User: The target is a START-like domain-containing protein from Porphyromonas, with this sequence: MPLRQKRLYWPLFFRDDLIMEKNKLQLEYVFDRVSTRSLWRYLSTPDGLSEWFAYDVRLEDNGDFYFQWDKNSGEKASVLEQREGERIRFQWHREQDQNACFEFVIHHSELTGGKSLEVIDYIAPEEVADMEHFWNNLISRLRLSLGAPE

The starting binder is a nanobody: EVQLVESGGGLVQPGGSLRLSCAASGFTFSKSAMSWVRQAPGKGLEWVAVISRRGRRTDYVDSVKGRFTISRDNAKKSLYLQMNSLRAEDTAVYYCARLFRAFGNGLFIIGVRGQGTLVTVSS

The two are predicted to dock like this:
Amino acid sequence: MPLRQKRLYWPLFFRDDLIMEKNKLQLEYVFDRVSTRSLWRYLSTPDGLSEWFAYDVRLEDNGDFYFQWDKNSGEKASVLEQREGERIRFQWHREQDQNACFEFVIHHSELTGGKSLEVIDYIAPEEVADMEHFWNNLISRLRLSLGAPE
Amino acid sequence: EVQLVESGGGLVQPGGSLRLSCAASGFTFSKSAMSWVRQAPGKGLEWVAVISRRGRRTDYVDSVKGRFTISRDNAKKSLYLQMNSLRAEDTAVYYCARLFRAFGNGLFIIGVRGQGTLVTVSS
């Protein structure tokens, strides 16, 4: 089944009509009550991502990730950068712009010992509110999968 | 604040017609792909029709092809659905919805939608 938000897969015949500017979107979420090791597994592995981010996620022989959104649709991404326990950056194959990527970054506060997840995405300015809502819902699913609903 | 306000629903006999309208505000309407979606009583949400931001391309669920026409007027920030040859199975709450792309252009997601307008097709 698709992610819990209602989703419609739509053929790509709109691609040329949707060429548009994208701005950086940065969101930050507190994860104090989760170990770095557990959080990292859910952000960086096919099995972990399959629990919250997509219907199914598979690793291809060449190291690319295949994110399956529903029974009939999915998207490939290459890993551009990975530092274990810290960050992973994915580049979508359908977008050739170097800003056509998304990234997870784990931050630690040495002062408080707190932990947060930064999500970096790129979205058209007019769609920012919808995308923030979408990420908030995805992160809620991640918290449930980790047993950390706060 | 983004708002979408649907109107034009009502009670109609099988074979009849209705025209739904959606007034949009709070965003650049001409930069968004738009959709009509519906929810029949006790059922999940089903997309009905989609239209590109400039109106050059449209698509429909098979059950309404040839009977329904989606259109838009970007100057008036309005989306329309002309529904002809209505059937009992078209009974639903119809929503105007803005679409956005997620995850590398391969997935369109229903973003903001209105409160809906009820269409009842009954003898």

How does it sit on the target?

Model: The predictions do not settle on a placement for it. Every structure and outcome here is computed, and none comes from an experiment. Residues are numbered sequentially along each chain, not by an antibody scheme. Each mutant is built on and compared with the best design so far.

User: What does F to I at position 100, in CDR3, do?

Model: The contacts of F100 are uncertain in the starting design. The mutation is expected to hurt and is dropped. The mutant cannot be placed reliably either, so no structural reason is available.

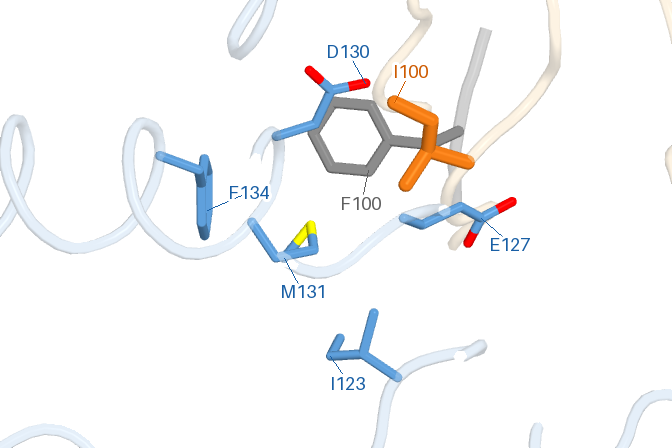
F to I at position 100 near target E127, D130, M131 and F134, with the old side chain gray, the new one orange and target residues blue. These views use one predicted model apiece and draw its polar contacts as dashes; the description keeps to bonds found in a majority of the models.

User: And F to V at position 103, in the same loop?

Model: F103 likewise has no dependable contacts to read. Valine is expected to hurt, so phenylalanine stays. Losing a large ring may matter, but the placement remains too uncertain to tell.

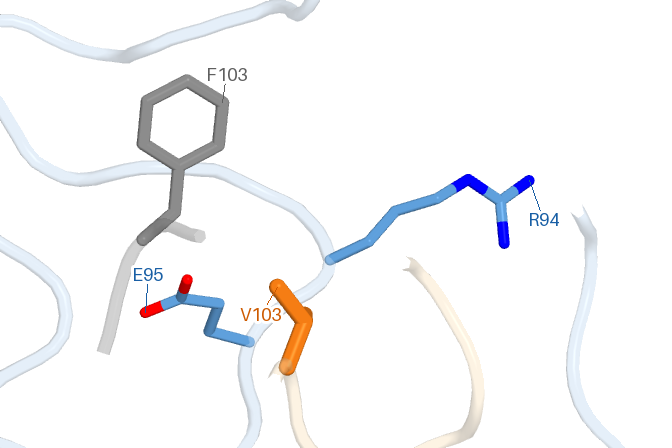
F to V at position 103 near target R94 and E95, with the old binder overlaid on the new pose.

User: What about F to Y at position 108?

Model: What F108 touches from its place in CDR3 is unclear. This mutation is expected to help, giving a new best design so far with a defined pose. Y108 makes a backbone-to-backbone hydrogen bond with target W10 and lies against target W10, L12 and F14. An aromatic ring suits that hydrophobic loop, though these contacts do not explain what the added hydroxyl contributes.

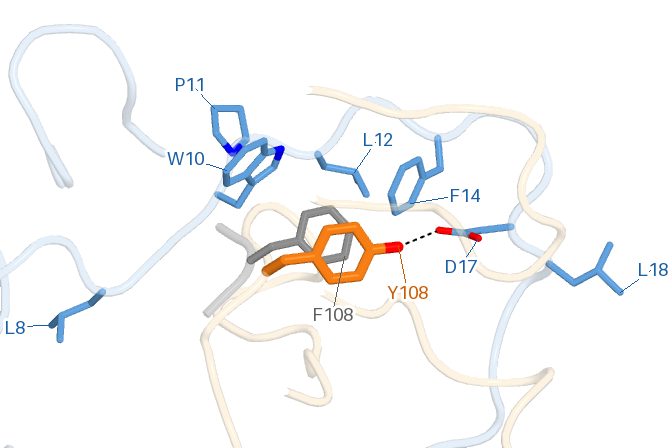
F to Y at position 108, among target W10, L12, F14 and D17.

User: In CDR2, how does R to E at position 57 fare?

Model: R57 rests against target F14. Reversing the charge is expected to help, and E57 is carried forward. It only grazes target F14, R15 and D16, while binder K31 gains contact with target E126 and binder Y108 trades target L12 for F13. Glutamate may be more comfortable than arginine beside the target's positive R15, but no salt bridge appears.

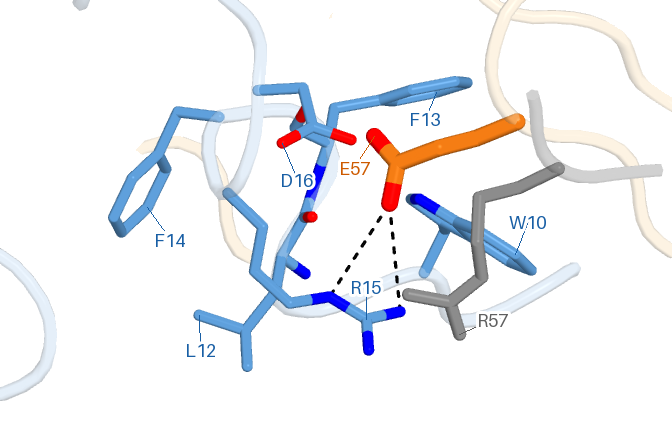
R to E at position 57, beside target F14, R15 and D16.

User: What happens with S to R at position 52?

Model: S52, also in CDR2, just brushes target D17. Arginine is expected to hurt and is not kept. It lies along target F14, R15 and D16 and hydrogen bonds to the backbone of that R15. However, the pose shifts, and binder K31 and W47 lose target E126 and L8, respectively. The long side chain probably needs more room than this spot offers.

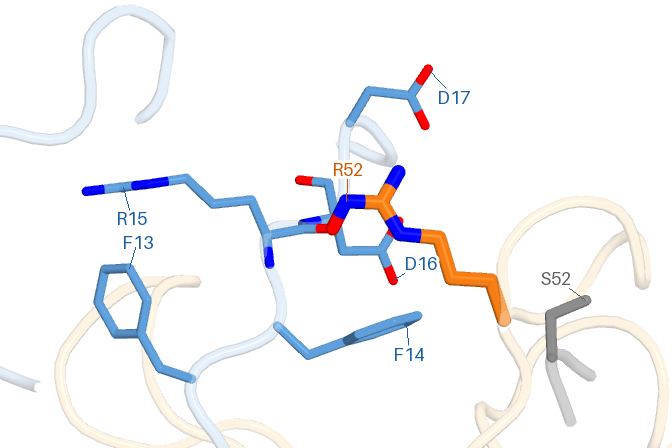
S to R at position 52, along the target stretch from F13 to D17.

User: How about F to Y at position 100?

Model: In the best design so far, F100 nestles among target E127, D130, M131 and F134, a mostly helical patch. Adding a hydroxyl is expected to hurt badly, so F100 stays. The mutant no longer has a reliable placement. A plausible reason is that the site has neither space nor a suitable partner for a polar group at the ring's tip.

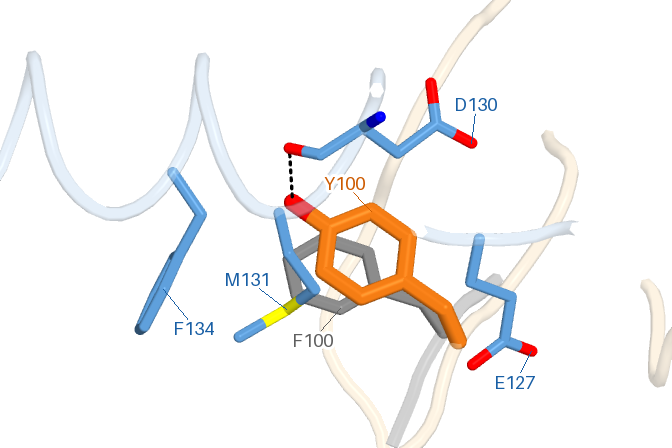
F to Y at position 100, with target E127, D130, M131 and F134.

User: And G to V at position 104?

Model: G104, in CDR3, skims target K22, W92, R94 and E95. The change is expected to hurt, and glycine remains. Valine presses on target W92, but binder N105 loses its hydrogen bond to target K22. A branched residue may restrict a bend that glycine makes easily.

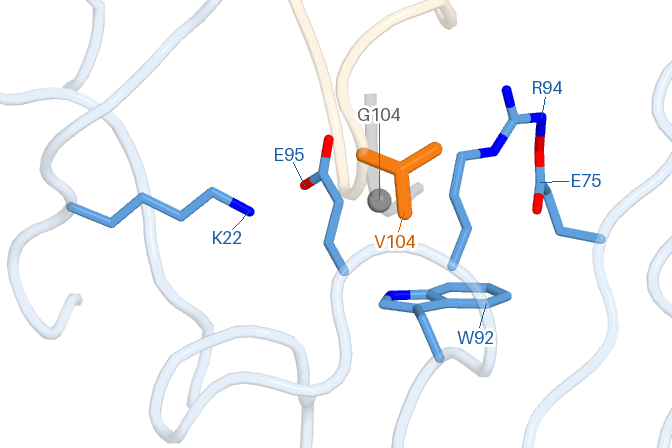
G to V at position 104, near target K22, W92, R94 and E95.

User: What does D to Y at position 59 do?

Model: D59, in CDR2, leans on target W10. Tyrosine is expected to make little difference and is not adopted. It reaches target L12 as well as W10, and binder Y108 swaps target F13 for L12. The added contact brings no clear predicted gain.

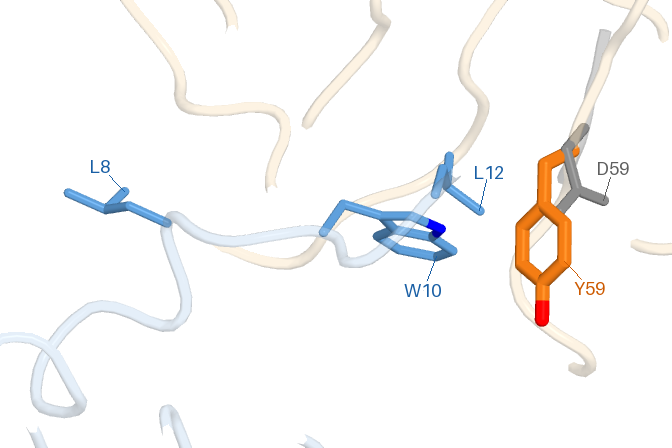
D to Y at position 59, with target L8, W10 and L12.

User: What about D to V at position 59?

Model: The comparison is again with aspartate against target W10. This mutation is expected neither to help nor to hurt, so D59 stays. Valine touches target W10, L12 and F14. Since acidic, aromatic and branched side chains fare alike, the position seems tolerant.

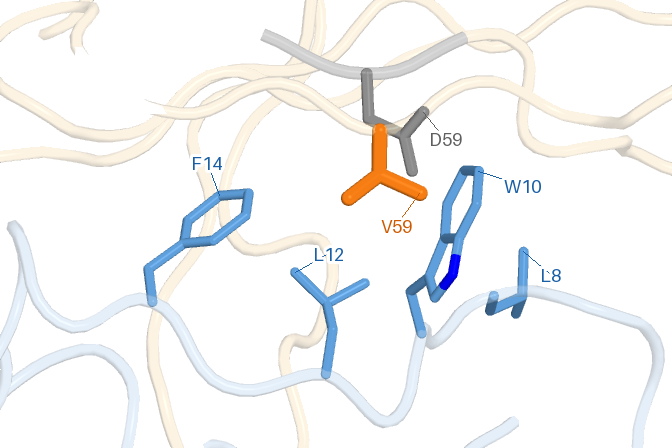
D to V at position 59, with target W10, L12 and F14.

User: And L to N at position 99?

Model: L99, in CDR3, has only a glancing contact with target E127. No real change is expected, and leucine is retained. Asparagine grazes the same residue. Elsewhere, binder R101 gains a backbone hydrogen bond to target E127 while binder W47 loses target L8, so gains and losses may cancel.

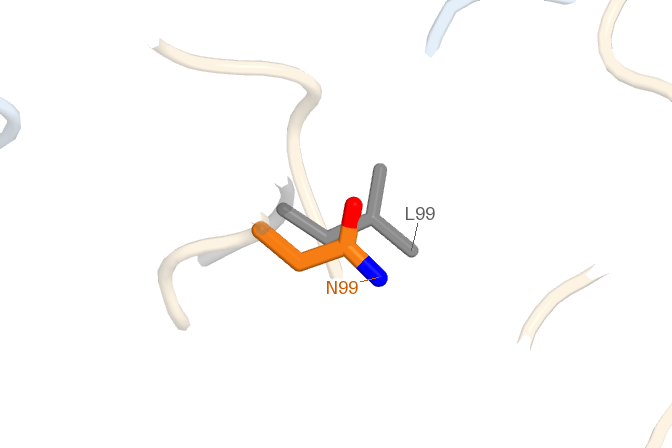
L to N at position 99, with no target residue close enough to be drawn.

User: In CDR1, what comes of S to F at position 32?

Model: S32 makes no consistent contact with the target. Phenylalanine is expected to help greatly, and this mutant becomes the best design so far. F32 lies against target E126. Binder R101 also gains target L12 and I19, and binder D59 gains target F14, although a few contacts go, including the hydrogen bond from binder N105 to target K22. The ring probably fills a gap against the glutamate's carbon chain and may steady CDR3.

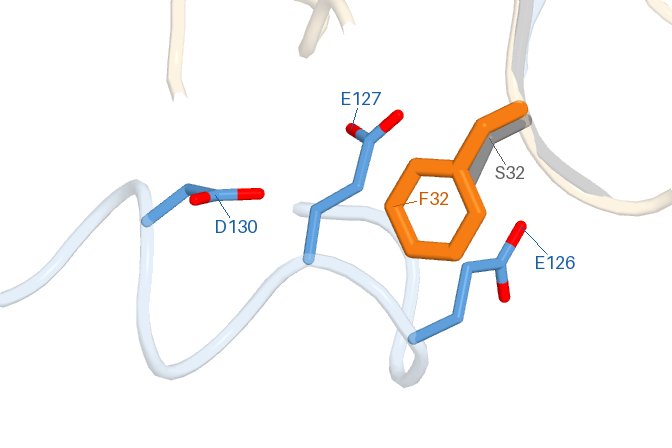
S to F at position 32, near target E126, E127 and D130.

User: How does V to W at position 50 fare?

Model: V50, in CDR2, sits against target W10 and F14. The larger residue is expected to hurt, so valine stays. Tryptophan touches the same rings, while binder D59 loses target F14 and binder R101 loses target L12. Its bulk may push neighbouring residues off the target loop.

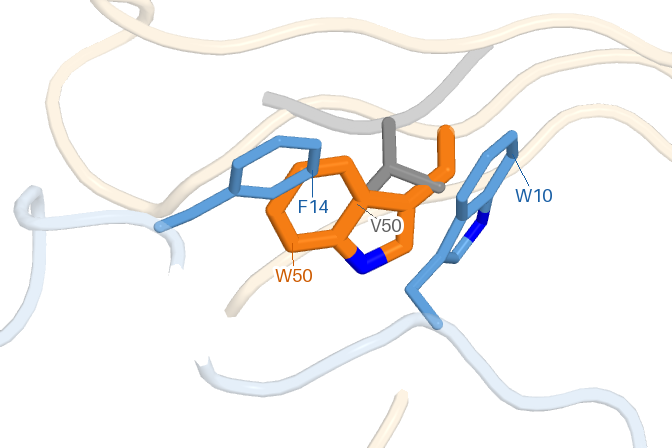
V to W at position 50, beside target W10 and F14.

User: What about E to Y at position 57?

Model: E57 now contacts target F14 and hydrogen bonds to the backbone of target R15 and D16, despite that aspartate's nearby negative charge. Replacing it is expected to hurt, and E57 is kept. Tyrosine lies on target F13, F14 and D16 without those hydrogen bonds, and binder R101 loses its salt bridge to target E126. A carboxylate can accept hydrogen bonds from backbone amides, which may explain its edge over both tyrosine and arginine.

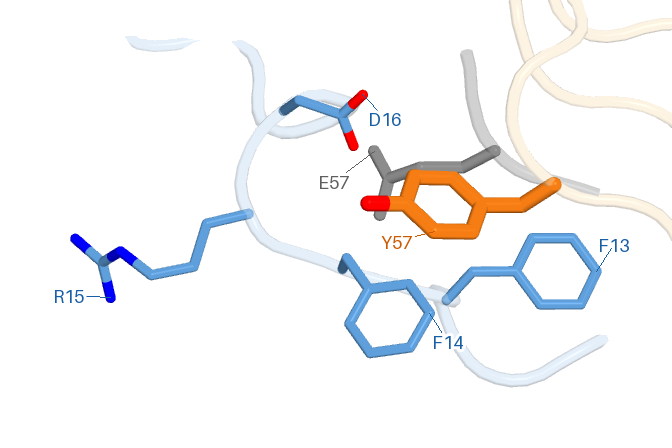
E to Y at position 57, with target F13, F14, R15 and D16.

User: And F to L at position 100?

Model: F100 still contacts target E127, D130, M131 and F134. Leucine is expected to hurt severely and is discarded. It keeps the other partners but misses target F134, and contacts change further along CDR3. With isoleucine and tyrosine also faring worse, the site appears to need both the reach and the nonpolar tip of phenylalanine.

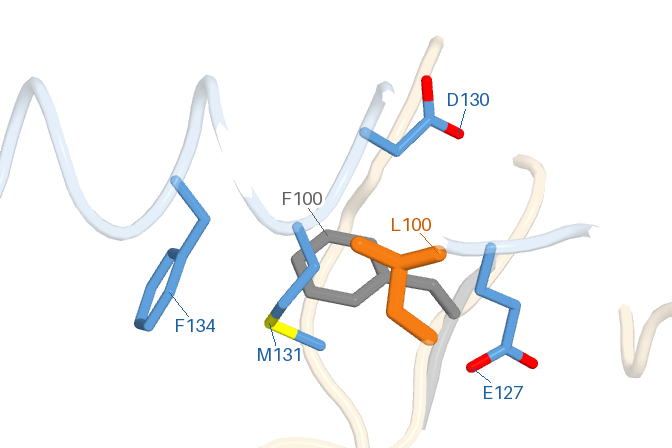
F to L at position 100, among target E127, D130, M131 and F134.

User: What does R to F at position 101 do?

Model: R101, in CDR3, forms salt bridges with target E126 and E127, touches target L12 and I19, and hydrogen bonds to the backbone of target D17. This swap is expected to hurt a great deal, so arginine remains. Phenylalanine keeps a backbone hydrogen bond to target E127 and meets target F13, but the salt bridges vanish. Arginine's length and charge likely tie two separate target loops together.

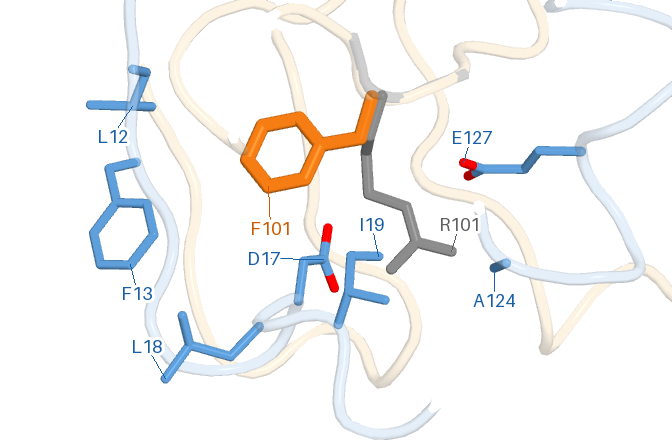
R to F at position 101, with target L12, F13, D17, I19 and E127.

User: How about L to M at position 107?

Model: L107, in CDR3, rests on target Y9 and W69. Methionine is expected to hurt and is not carried forward. It has the same partners, but binder R53 loses its hydrogen bond to the backbone of target D16. The local contacts do not explain the result, though the less flexible leucine may fit those rings better.

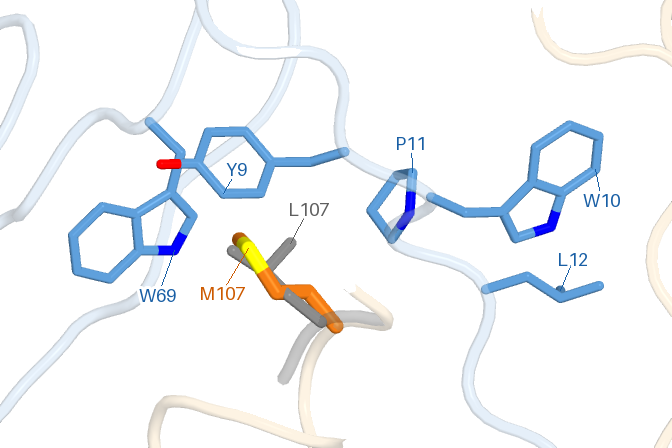
L to M at position 107, near target Y9, W10 and W69.

User: And N to H at position 105?

Model: N105, in CDR3, touches target L18, I19 and E95, hydrogen bonding to that glutamate and to the backbone of target I19. The mutation is expected to hurt, leaving N105 in place. Histidine contacts target I19, K22 and E95 but makes neither bond. The compact amide probably has a geometry that the ring cannot match.

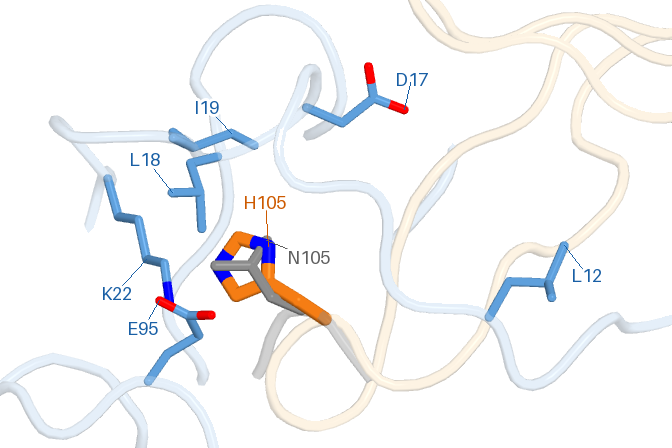
N to H at position 105, with target L18, I19, K22 and E95.

User: What happens with R to Y at position 98?

Model: R98, at the base of CDR3, forms a salt bridge with target D130. Tyrosine is expected to hurt sharply, so R98 stays. Y98 still touches and hydrogen bonds to that aspartate, but the pose shifts and binder R53 loses a backbone hydrogen bond to target D17. The charge pair likely helps position the nanobody against the helix.

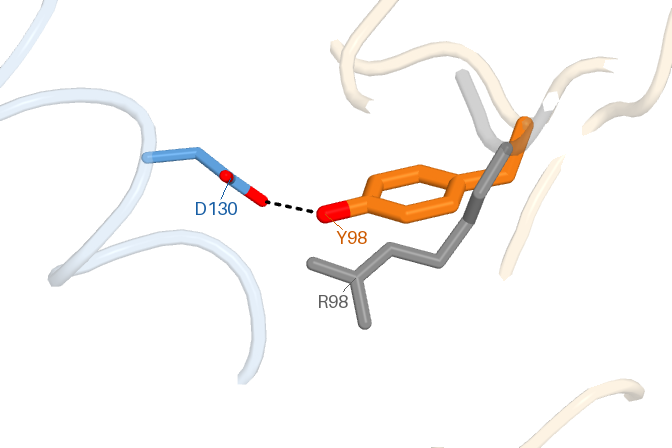
R to Y at position 98, beside target D130.

User: Which design comes out best overall?

Model: It combines F to Y at position 108, R to E at position 57 and S to F at position 32. It is predicted to bind far better than the starting design, with a confidently modelled interface.

Its sequence is: EVQLVESGGGLVQPGGSLRLSCAASGFTFSKFAMSWVRQAPGKGLEWVAVISRRGRETDYVDSVKGRFTISRDNAKKSLYLQMNSLRAEDTAVYYCARLFRAFGNGLYIIGVRGQGTLVTVSS

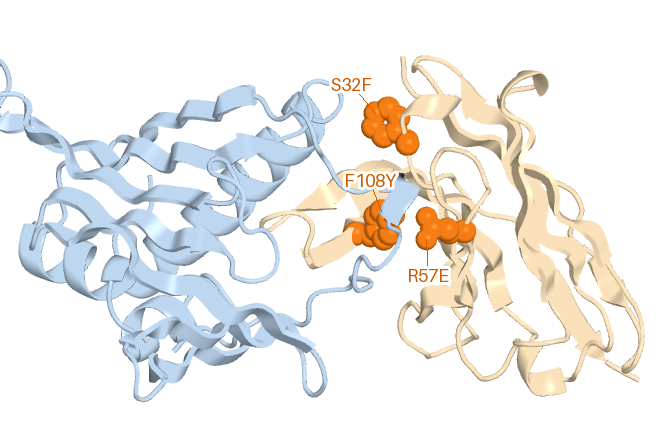
The whole final complex, with the target pale blue, the binder pale orange and the side chains that differ from the start as orange spheres.

User: What does this target want from a binder?

Model: The predictions favor a CDR3 that mixes hydrophobic packing with well-placed positive charge. On the binder, phenylalanine at 100 fits against target M131 and F134, arginines at 98 and 101 pair with the acidic patch of target E126, E127 and D130, and a ring at 32 in CDR1 covers target E126. Binder F103 sits among target F53, W69, W92 and F134, while binder L107 meets target Y9 and W69.

Along the target stretch from W10 to I19, they favor modest packing combined with hydrogen bonds. That means valine at binder position 50, glutamate at 57, asparagine at 105 and tyrosine at 108, which in the final design also hydrogen bonds to target D17. Binder R53 and R54 add salt bridges to target D17 and D16, though no mutant tests them. Binder positions 59 and 99 tolerate the replacements tried.

The predictions argue against extra bulk at binder positions 50, 52 and 104, against trading the arginines at 98 and 101 for aromatic rings, and against even close substitutes for phenylalanine at 100.